Mutations in a minibinder directed at a Tahibacter response regulator receiver domain

The starting design was a helical minibinder of 93 residues, which laid its first helix across a largely helical face of a response regulator receiver domain-containing protein from Tahibacter. All structures and mutational effects were inferred from computational predictions, not measured.

Target sequence: MNPADNADDTPSILLVDAEILARTPIAAYLRECGYLVIEAATTDEAWTLLERRQPLVDIVFCALDTPGARDGFALAKAVRSRWPDIHVVLAGTLQKAAEVATELCDDGPHLRKPYDSQLLVNWIKRLRASARR

Starting binder sequence: MSELKVILSLLLFIYLLFKRFGPPSAEAVRDLSRAMREEGLEGEDVERVLEALSRGDEEALERAIREYMRDNPGDEDVKKAEALFEHIQRLPR

In silico complex, binder last:
């Protein structure tokens, strides 16, 4: 019996990074690799999302310099203590972030074709709408 | 204000996909082009990116993205985008 089966069927990443020029393309890339990706710009947002537990998060991918009450190391420690089944990956540089994204994609489900048109269209619309503010 | 960030983010995303998965299908290019046009993401530089993408020409794609970034030298967002672009370029094929 799996009342949360939808969350368990699609592996999920909480991507935590304040830098839009790294976070948004990496998030979109990981979605094309088959992940459910949840984005946070601060460690406080990340913590709030984790406490909601809907959807459940399998992986926390956090940039070390993300602002918030906890830095990236403190967030990792807190997450590992509170939710030991969540895998936490830290990136201290853009180079490391790109490498981690590539590794996650290689290990991921690849359930969708690359360049999935629905994901592309929805992402462009959301990104464009946020720019108008 | 954030229009530059939107386009830069899109270009980096496209390049990351290209490096990992190779060129898109003709259908994917059509869908991307239509979505961009509907959202007002237009211009000669954007058209060069889409053309390079449709041909599967990595060097042309890299050149088109660099040309877009060149139009805004010294912009802080462009500098960050260039850094990520260079790291993506070095990723194994």
């Amino acid at each position: 019996m799996n009342p949360a089966d939808n969350a368990d069927d699609t592996p999920s990443i909480l991507l935590v990074d304040a830098e839009i020029l790294a976070r948004t393309p990496i998030a979109a890339y990981l979605r094309e690799c088959g992940y459910l990706v949840i984005e946070a710009a601060t460690t406080d947002e990340a913590w709030t999302l984790l406490e909601r537990r809907q959807p459940l998060v399998d992986i926390v991918f956090c940039a070390l310099d993300t602002p918030g009450a906890r830095d990236g190391f403190a967030l990792a420690k807190a997450v590992r203590s509170r939710w030991p089944d969540i895998h936490v990956v830290l990136a201290g540089t853009l180079q490391k972030a790109a490498e981690v994204a590539t590794e996650l994609c290689d290990d991921g489900p690849h359930l969708r074709k690359p360049y999935d048109s629905q994901l592309l269209v929805n992402w462009i619309k959301r990104l464009r709408a946020s720019a108008r503010r | 204000m954030s229009e530059l960030k939107v386009i830069l983010s899109l270009l980096l995303f496209i390049y990351l996909l290209f490096k990992r998965f190779g060129p898109p299908s003709a259908e994917a290019v059509r869908d991307l082009s239509r979505a961009m046009r509907e959202e007002g993401l237009e211009g000669e530089d954007v058209e060069r990116v889409l053309e390079a993408l449709s041909r599967g020409d990595e060097e042309a794609l890299e050149r088109a993205i660099r040309e877009y970034m060149r139009d805004n030298p010294g912009d802080e967002d462009v500098k960050k985008a260039e850094a990520l672009f260079e790291h993506i370029q070095r990723l194994p094929r």

Along binder helix 1, Leu8 and Leu12 covered target Leu21 and Pro25, Phe13 sat among target Pro25, Ala28, Tyr29, Glu32, Leu120 and Trp123, and Arg20 formed a salt bridge with target Asp106. The end of that helix and the following loop held target Tyr115. Binder helix 2 lay along target Ser117 to Arg128, while helix 5 met target Glu19, Leu21, Leu94 and Gln95. This design was the first lead.

The mutant p.Leu8Glu/p.Leu91Ile showed a large loss of predicted affinity and could not be placed reliably on the target. Binder Leu91, in a loop, had only grazed target Thr102. Putting a charge against the nonpolar target Leu21 at binder position 8 seemed the likelier cause.

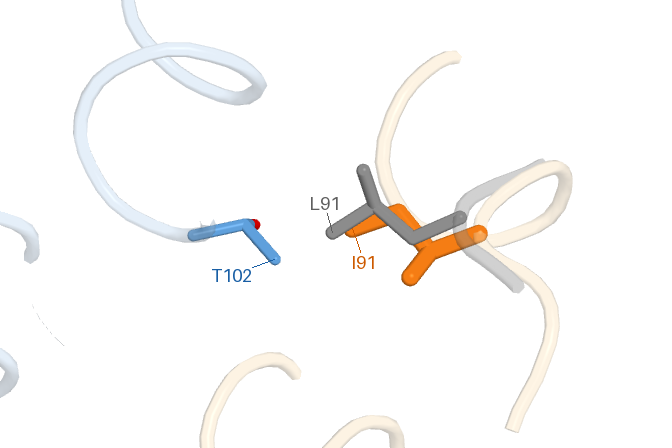
The p.Leu91Ile site near target Thr102, overlaid on the earlier pose, with the old side chain gray, the new one orange and target residues blue. Each close-up shows one of several predicted models, with close polar atoms joined by dashes; a bond that most other predictions lack is treated as absent in the text.

Predicted affinity fell sharply for p.Ser9Ala/p.Leu12Phe/p.Pro24Arg, and no dependable pose emerged. The mutations removed the hydroxyl from a serine bonded to target Thr24, enlarged the side chain facing target Pro25 and replaced a rigid loop residue beside target Tyr115. Any of these could have unseated the binder.

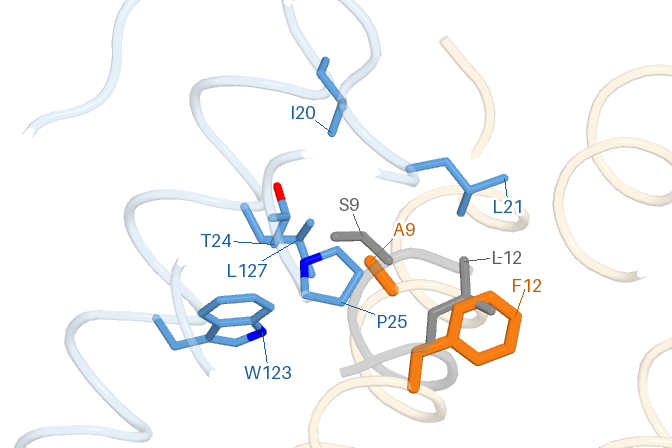
The p.Ser9Ala and p.Leu12Phe sites with target Thr24, Pro25 and Trp123.

The modelled affinity of p.Val6Tyr/p.Pro24Tyr trailed that of the current lead. In binder helix 1, Tyr6 added a hydrogen bond to the backbone of target Ile124. Binder Tyr24 still met target Tyr115, but the backbone hydrogen bond from binder Phe18 to that residue disappeared, which may have outweighed the addition.

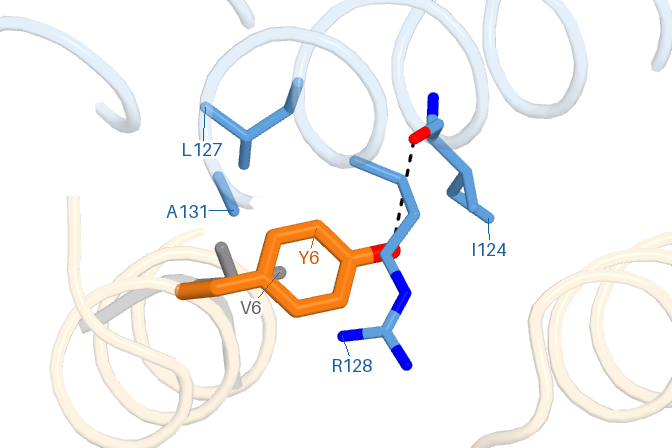
The p.Val6Tyr site with target Ile124, Leu127, Arg128 and Ala131.

With p.Ser2Tyr/p.Glu3Asp/p.Glu39Pro, the binder was predicted to rank alongside the current lead, which was retained. Binder position 2 moved from target Ala131 to Arg128, while Asp3 made no lasting contact. In helix 2, Pro39 gave up contacts with target Ile124, Lys125 and Arg128, suggesting that these were dispensable or that Tyr2 compensated.

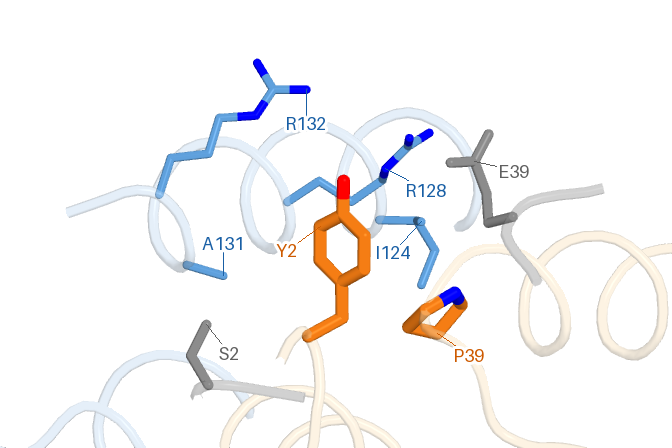
The p.Glu39Pro and p.Ser2Tyr sites near target Ile124, Arg128 and Ala131, with the old binder overlaid on the new pose.

The mutant p.Leu8Ile/p.His87Tyr lost predicted affinity. Binder Ile8 stayed on target Leu21, but Tyr87 in helix 5 left target Leu94 for Ala98 and Glu99. Binder Asp77 also approached target Glu19, a possible source of charge repulsion.

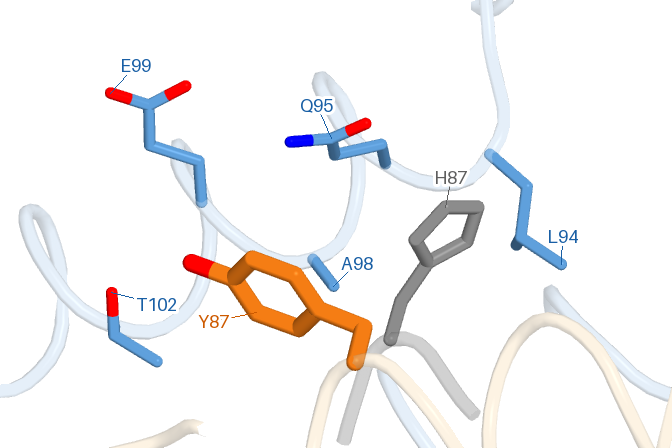
The p.His87Tyr site with target Leu94, Gln95, Ala98 and Glu99.

Predicted affinity rose for p.Leu10Val/p.Leu16Met, which became the current lead. Both mutations lay in helix 1. The smaller Val10 kept contact with target Trp123, while Met16 retained target Tyr29 and also reached Ile26. A flexible, unbranched methionine may have fitted this nonpolar patch better, although neither mutation was tested alone.

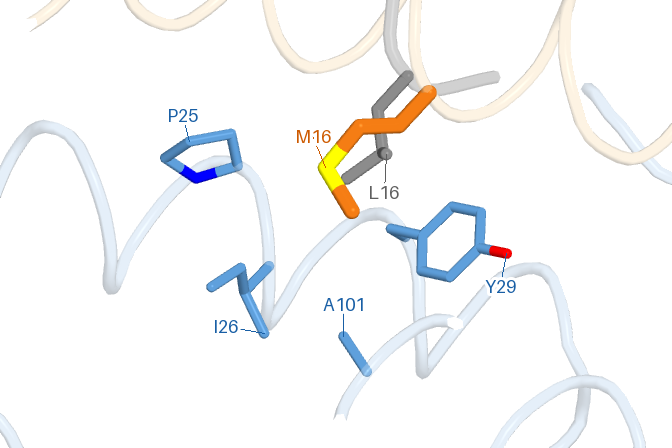
The p.Leu16Met site with target Pro25, Ile26 and Tyr29.

The computed affinity of p.Phe13Tyr/p.Ile14Met exceeded that of the current lead, and both mutations were carried forward. Binder Tyr13 preserved most of the ring's packing and added a hydrogen bond to target Glu32, whereas Met14 only brushed target Tyr115 and Leu120. A hydroxyl pairing with the acidic edge of a nonpolar site was a plausible, though unisolated, explanation.

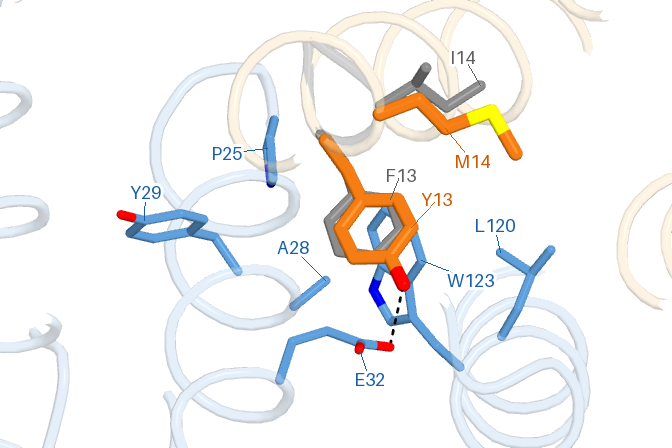
The p.Phe13Tyr and p.Ile14Met sites with target Tyr29, Glu32, Leu120 and Trp123.

The mutant p.Leu17Val/p.Glu39Phe/p.Ala81Gln gave a large predicted loss. Binder Phe39 added packing against target Val121 and Arg128, but the shorter Val17 in helix 1 no longer reached target Tyr29. Gln81 in helix 5 settled on target Leu21 as binder Leu8 and Asp77 left it, perhaps displacing better partners.

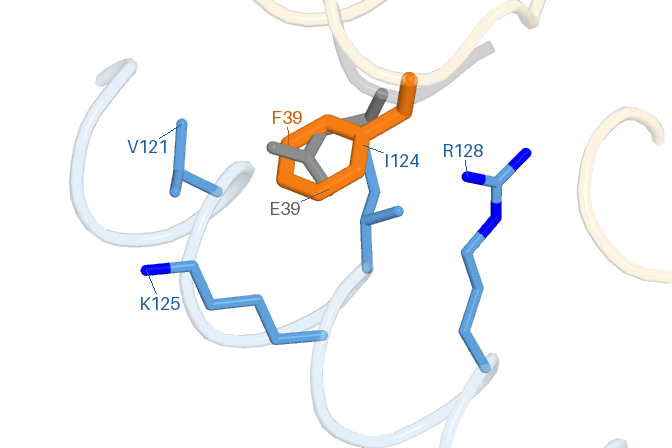
The p.Glu39Phe site with target Val121, Ile124, Lys125 and Arg128.

Expected affinity dropped steeply for p.Pro24Tyr/p.Leu84Met. Binder Tyr24 remained on target Tyr115. In helix 5, Met84 exchanged target Pro25 for Ile26, which binder Met16 ceased to touch, so the two methionines may have competed for the same surface.

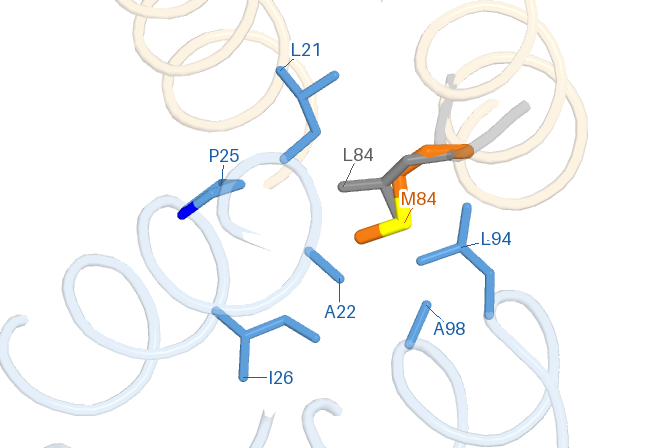
The p.Leu84Met site with target Pro25, Ile26 and Leu94.

The predicted affinity of p.Tyr13Met/p.Arg20Asn/p.Phe21Arg fell far short of the current lead's. Binder Met13 lost target Tyr29 and the hydrogen bond to Glu32, neutral Asn20 lost the salt bridge to target Asp106, and Arg21 only skimmed target Cys33 and Pro114. Aromatic packing and polar pairing along helix 1 were thus removed together, and their shares could not be separated.

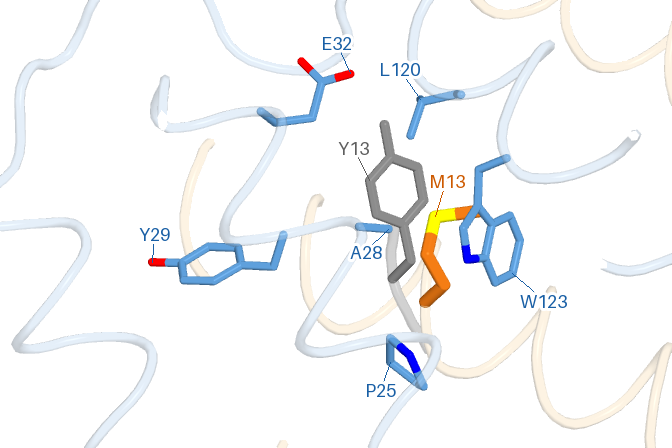
The p.Tyr13Met site with target Pro25, Tyr29, Glu32 and Trp123.

With p.Leu8Glu/p.Tyr13Ile, the binder was predicted to rank far below the current lead, and its placement was uncertain. Isoleucine offered neither a ring for target Tyr29 and Trp123 nor a hydroxyl for target Glu32. Glutamate at binder position 8 again accompanied an unreliable pose, consistent with target Leu21 preferring a nonpolar neighbor.

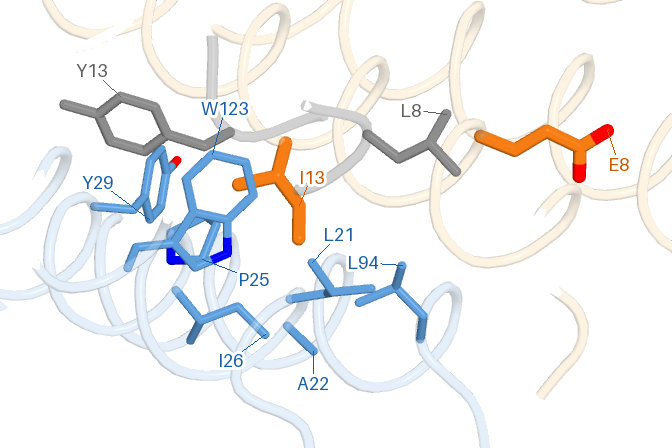
The p.Tyr13Ile and p.Leu8Glu sites with target Leu21, Pro25, Tyr29 and Trp123.

The mutant p.Phe21Arg/p.His87Met suffered a large loss of modelled affinity. Binder Met87 kept the contacts with target Leu94 and Gln95. Arg21 retained target Pro114 but lost Cys33 and Cys105, suggesting that a charged side chain was a poor substitute for the ring in this nonpolar site.

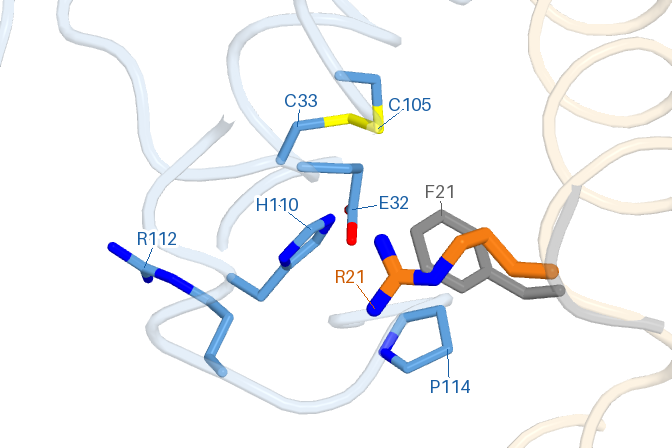
The p.Phe21Arg site with target Cys33, Cys105 and Pro114.

Computed affinity was far lower for p.Glu39Trp/p.Leu84Tyr. Binder Trp39 kept the glutamate's contacts, while Tyr84 left target Pro25 for Ile26 and Ala98. Binder Met16 again lost target Ile26, and Val10 and Tyr13 lost target Ile124 and Tyr29, respectively. The added bulk may have crowded helix 1.

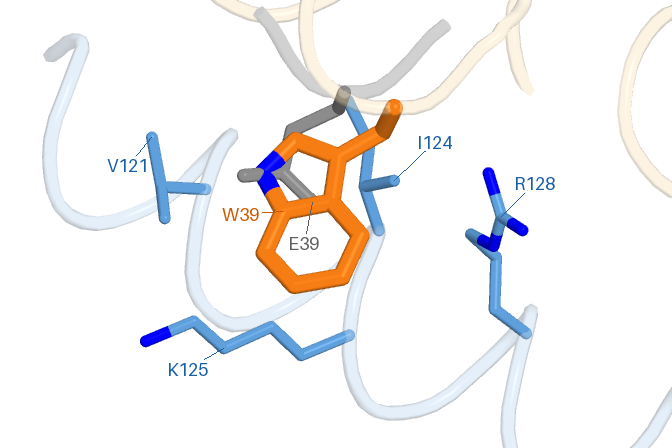
The p.Glu39Trp site with target Val121, Ile124, Lys125 and Arg128.

The expected affinity of p.Val10Glu/p.Asp77Ile trailed the current lead's by a wide margin. Binder Glu10 kept target Trp123 but traded Leu120 and Ile124 for Leu127, and a carboxylate was probably costly on so hydrophobic a surface. Ile77 in helix 5 scarcely reached target Leu21, and binder Ser9 lost its hydrogen bond to target Thr24.

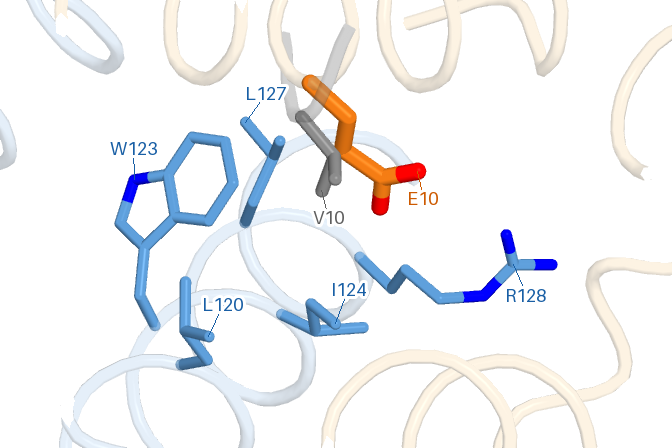
The p.Val10Glu site with target Leu120, Trp123, Ile124 and Leu127.

With p.Phe21Ile/p.Leu91Ala, predicted binding ranked far below that of the current lead. Binder Ile21 shifted from target Cys33 and Cys105 toward Leu111 and Tyr115, and Ala91 lost hold of target Ala98 and Glu99. Hydrophobicity alone may not have sufficed at position 21, although the shortened residue 91 could also have been responsible.

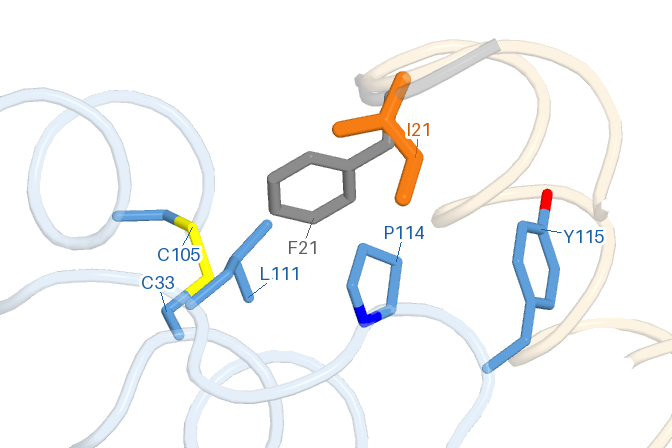
The p.Phe21Ile site with target Cys33, Cys105, Leu111 and Pro114.

The mutant p.Ser2Arg/p.Leu17Ala/p.Lys80Ala produced a predicted loss. Binder position 2 remained peripheral. Ala17 made a backbone hydrogen bond to target Tyr115 but no longer covered Tyr29 or Glu32, and Ala80 in helix 5 lost both packing and a salt bridge with target Glu19. The two alanines probably left too little side-chain contact.

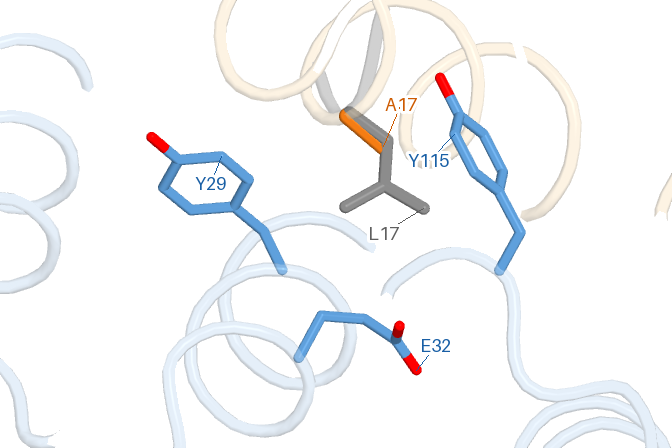
The p.Leu17Ala site with target Tyr29, Glu32 and Tyr115.

Modelled affinity declined sharply for p.Pro24Val/p.His87Lys. Both new side chains kept their predecessors' partners, so direct contacts did not explain the result. Binder Gly22 did lose its backbone hydrogen bond to target Tyr115, hinting that proline had helped to shape the loop.

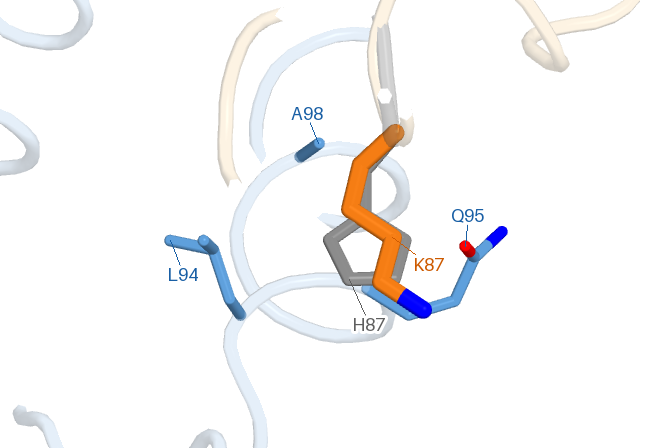
The p.His87Lys site with target Leu94, Gln95 and Ala98.

The predicted affinity of p.Glu38Met/p.Glu39Leu/p.Lys80Ile surpassed that of the current lead, and all three mutations were kept. Binder position 38 made no stable target contact before or after. Leu39 exchanged target Lys125 for Val121 while keeping Ile124 and the backbone hydrogen bond to Arg128. Binder Ile80 still packed against target Glu19 and Leu21, without the salt bridge. Medium-sized aliphatic residues may have suited these partly nonpolar flanks better than charged ones.

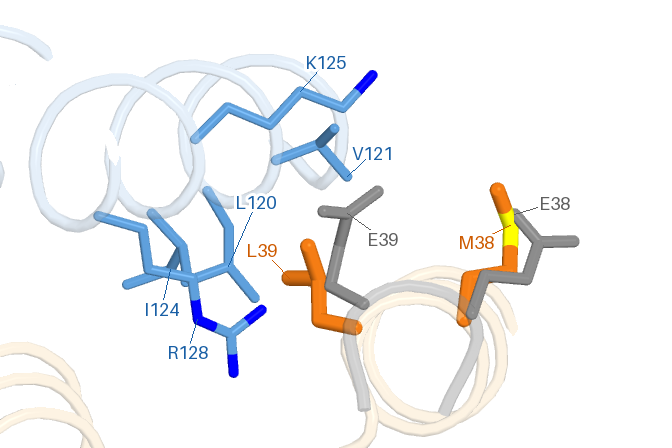
The p.Glu39Leu and p.Glu38Met sites with target Val121, Ile124, Lys125 and Arg128.

With p.Lys5Pro/p.Leu91Arg, the binder was expected to rank below the current lead. Binder Arg91 traded packing on target Ala98 and Glu99 for a hydrogen bond to Thr102. Pro5 lost target Ile20 and only grazed Leu21, and, lacking a backbone amide hydrogen, it may have disturbed the start of helix 1.

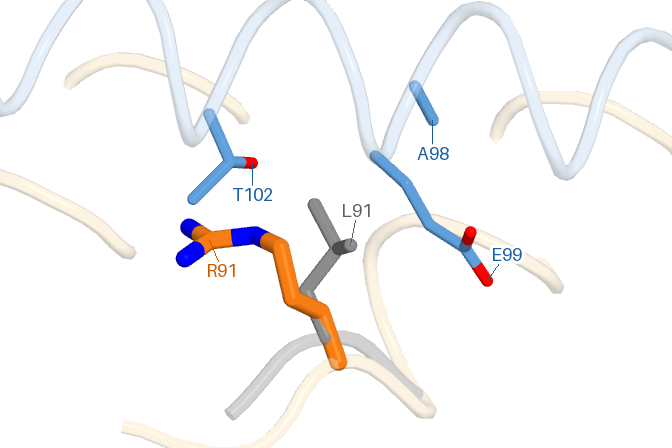
The p.Leu91Arg site with target Ala98, Glu99 and Thr102.

The best design overall carried p.Leu10Val, p.Phe13Tyr, p.Ile14Met, p.Leu16Met, p.Glu38Met, p.Glu39Leu and p.Lys80Ile. It ranked far above the starting design in predicted binding, and its interface was modelled with confidence.

Final binder sequence: MSELKVILSVLLYMYMLFKRFGPPSAEAVRDLSRAMRMLGLEGEDVERVLEALSRGDEEALERAIREYMRDNPGDEDVKIAEALFEHIQRLPR

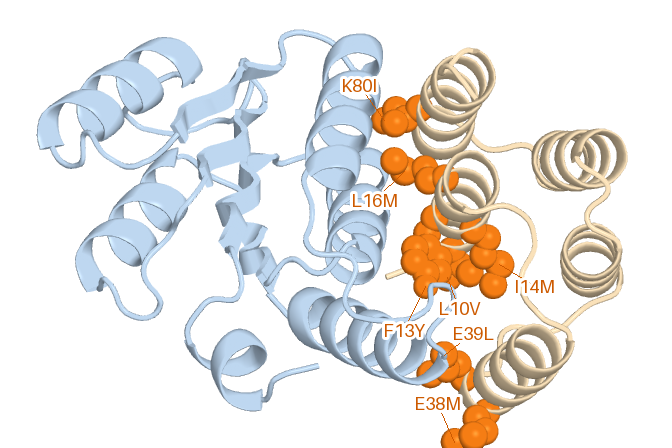
The final complex, with the target pale blue, the binder pale orange and side chains that differ from the start as orange spheres.

Because mutations always came in groups, preferences at single positions remained inferences. The predictions favored an interface carried by binder helix 1, with tyrosine at position 13 to pack by target Tyr29 and Trp123 and bond to Glu32, phenylalanine at 21 against target Cys33, Cys105 and Pro114, and arginine at 20 opposite target Asp106. Around these they favored nonpolar binder residues: Leu8 on target Leu21, Val10 on target Trp123, Met16 on target Ile26 and Leu17 between target Tyr29 and Tyr115. On the binder's flanks they favored medium-sized aliphatic residues at 39 and 80, with Pro24, Leu84, His87 and Leu91 retained. They argued against glutamate at binder positions 8 and 10, proline at 5, loss of the rings at 13 and 21, shorter side chains at 17, aromatic bulk at 39, and side chains at 84 that intruded on target Ile26.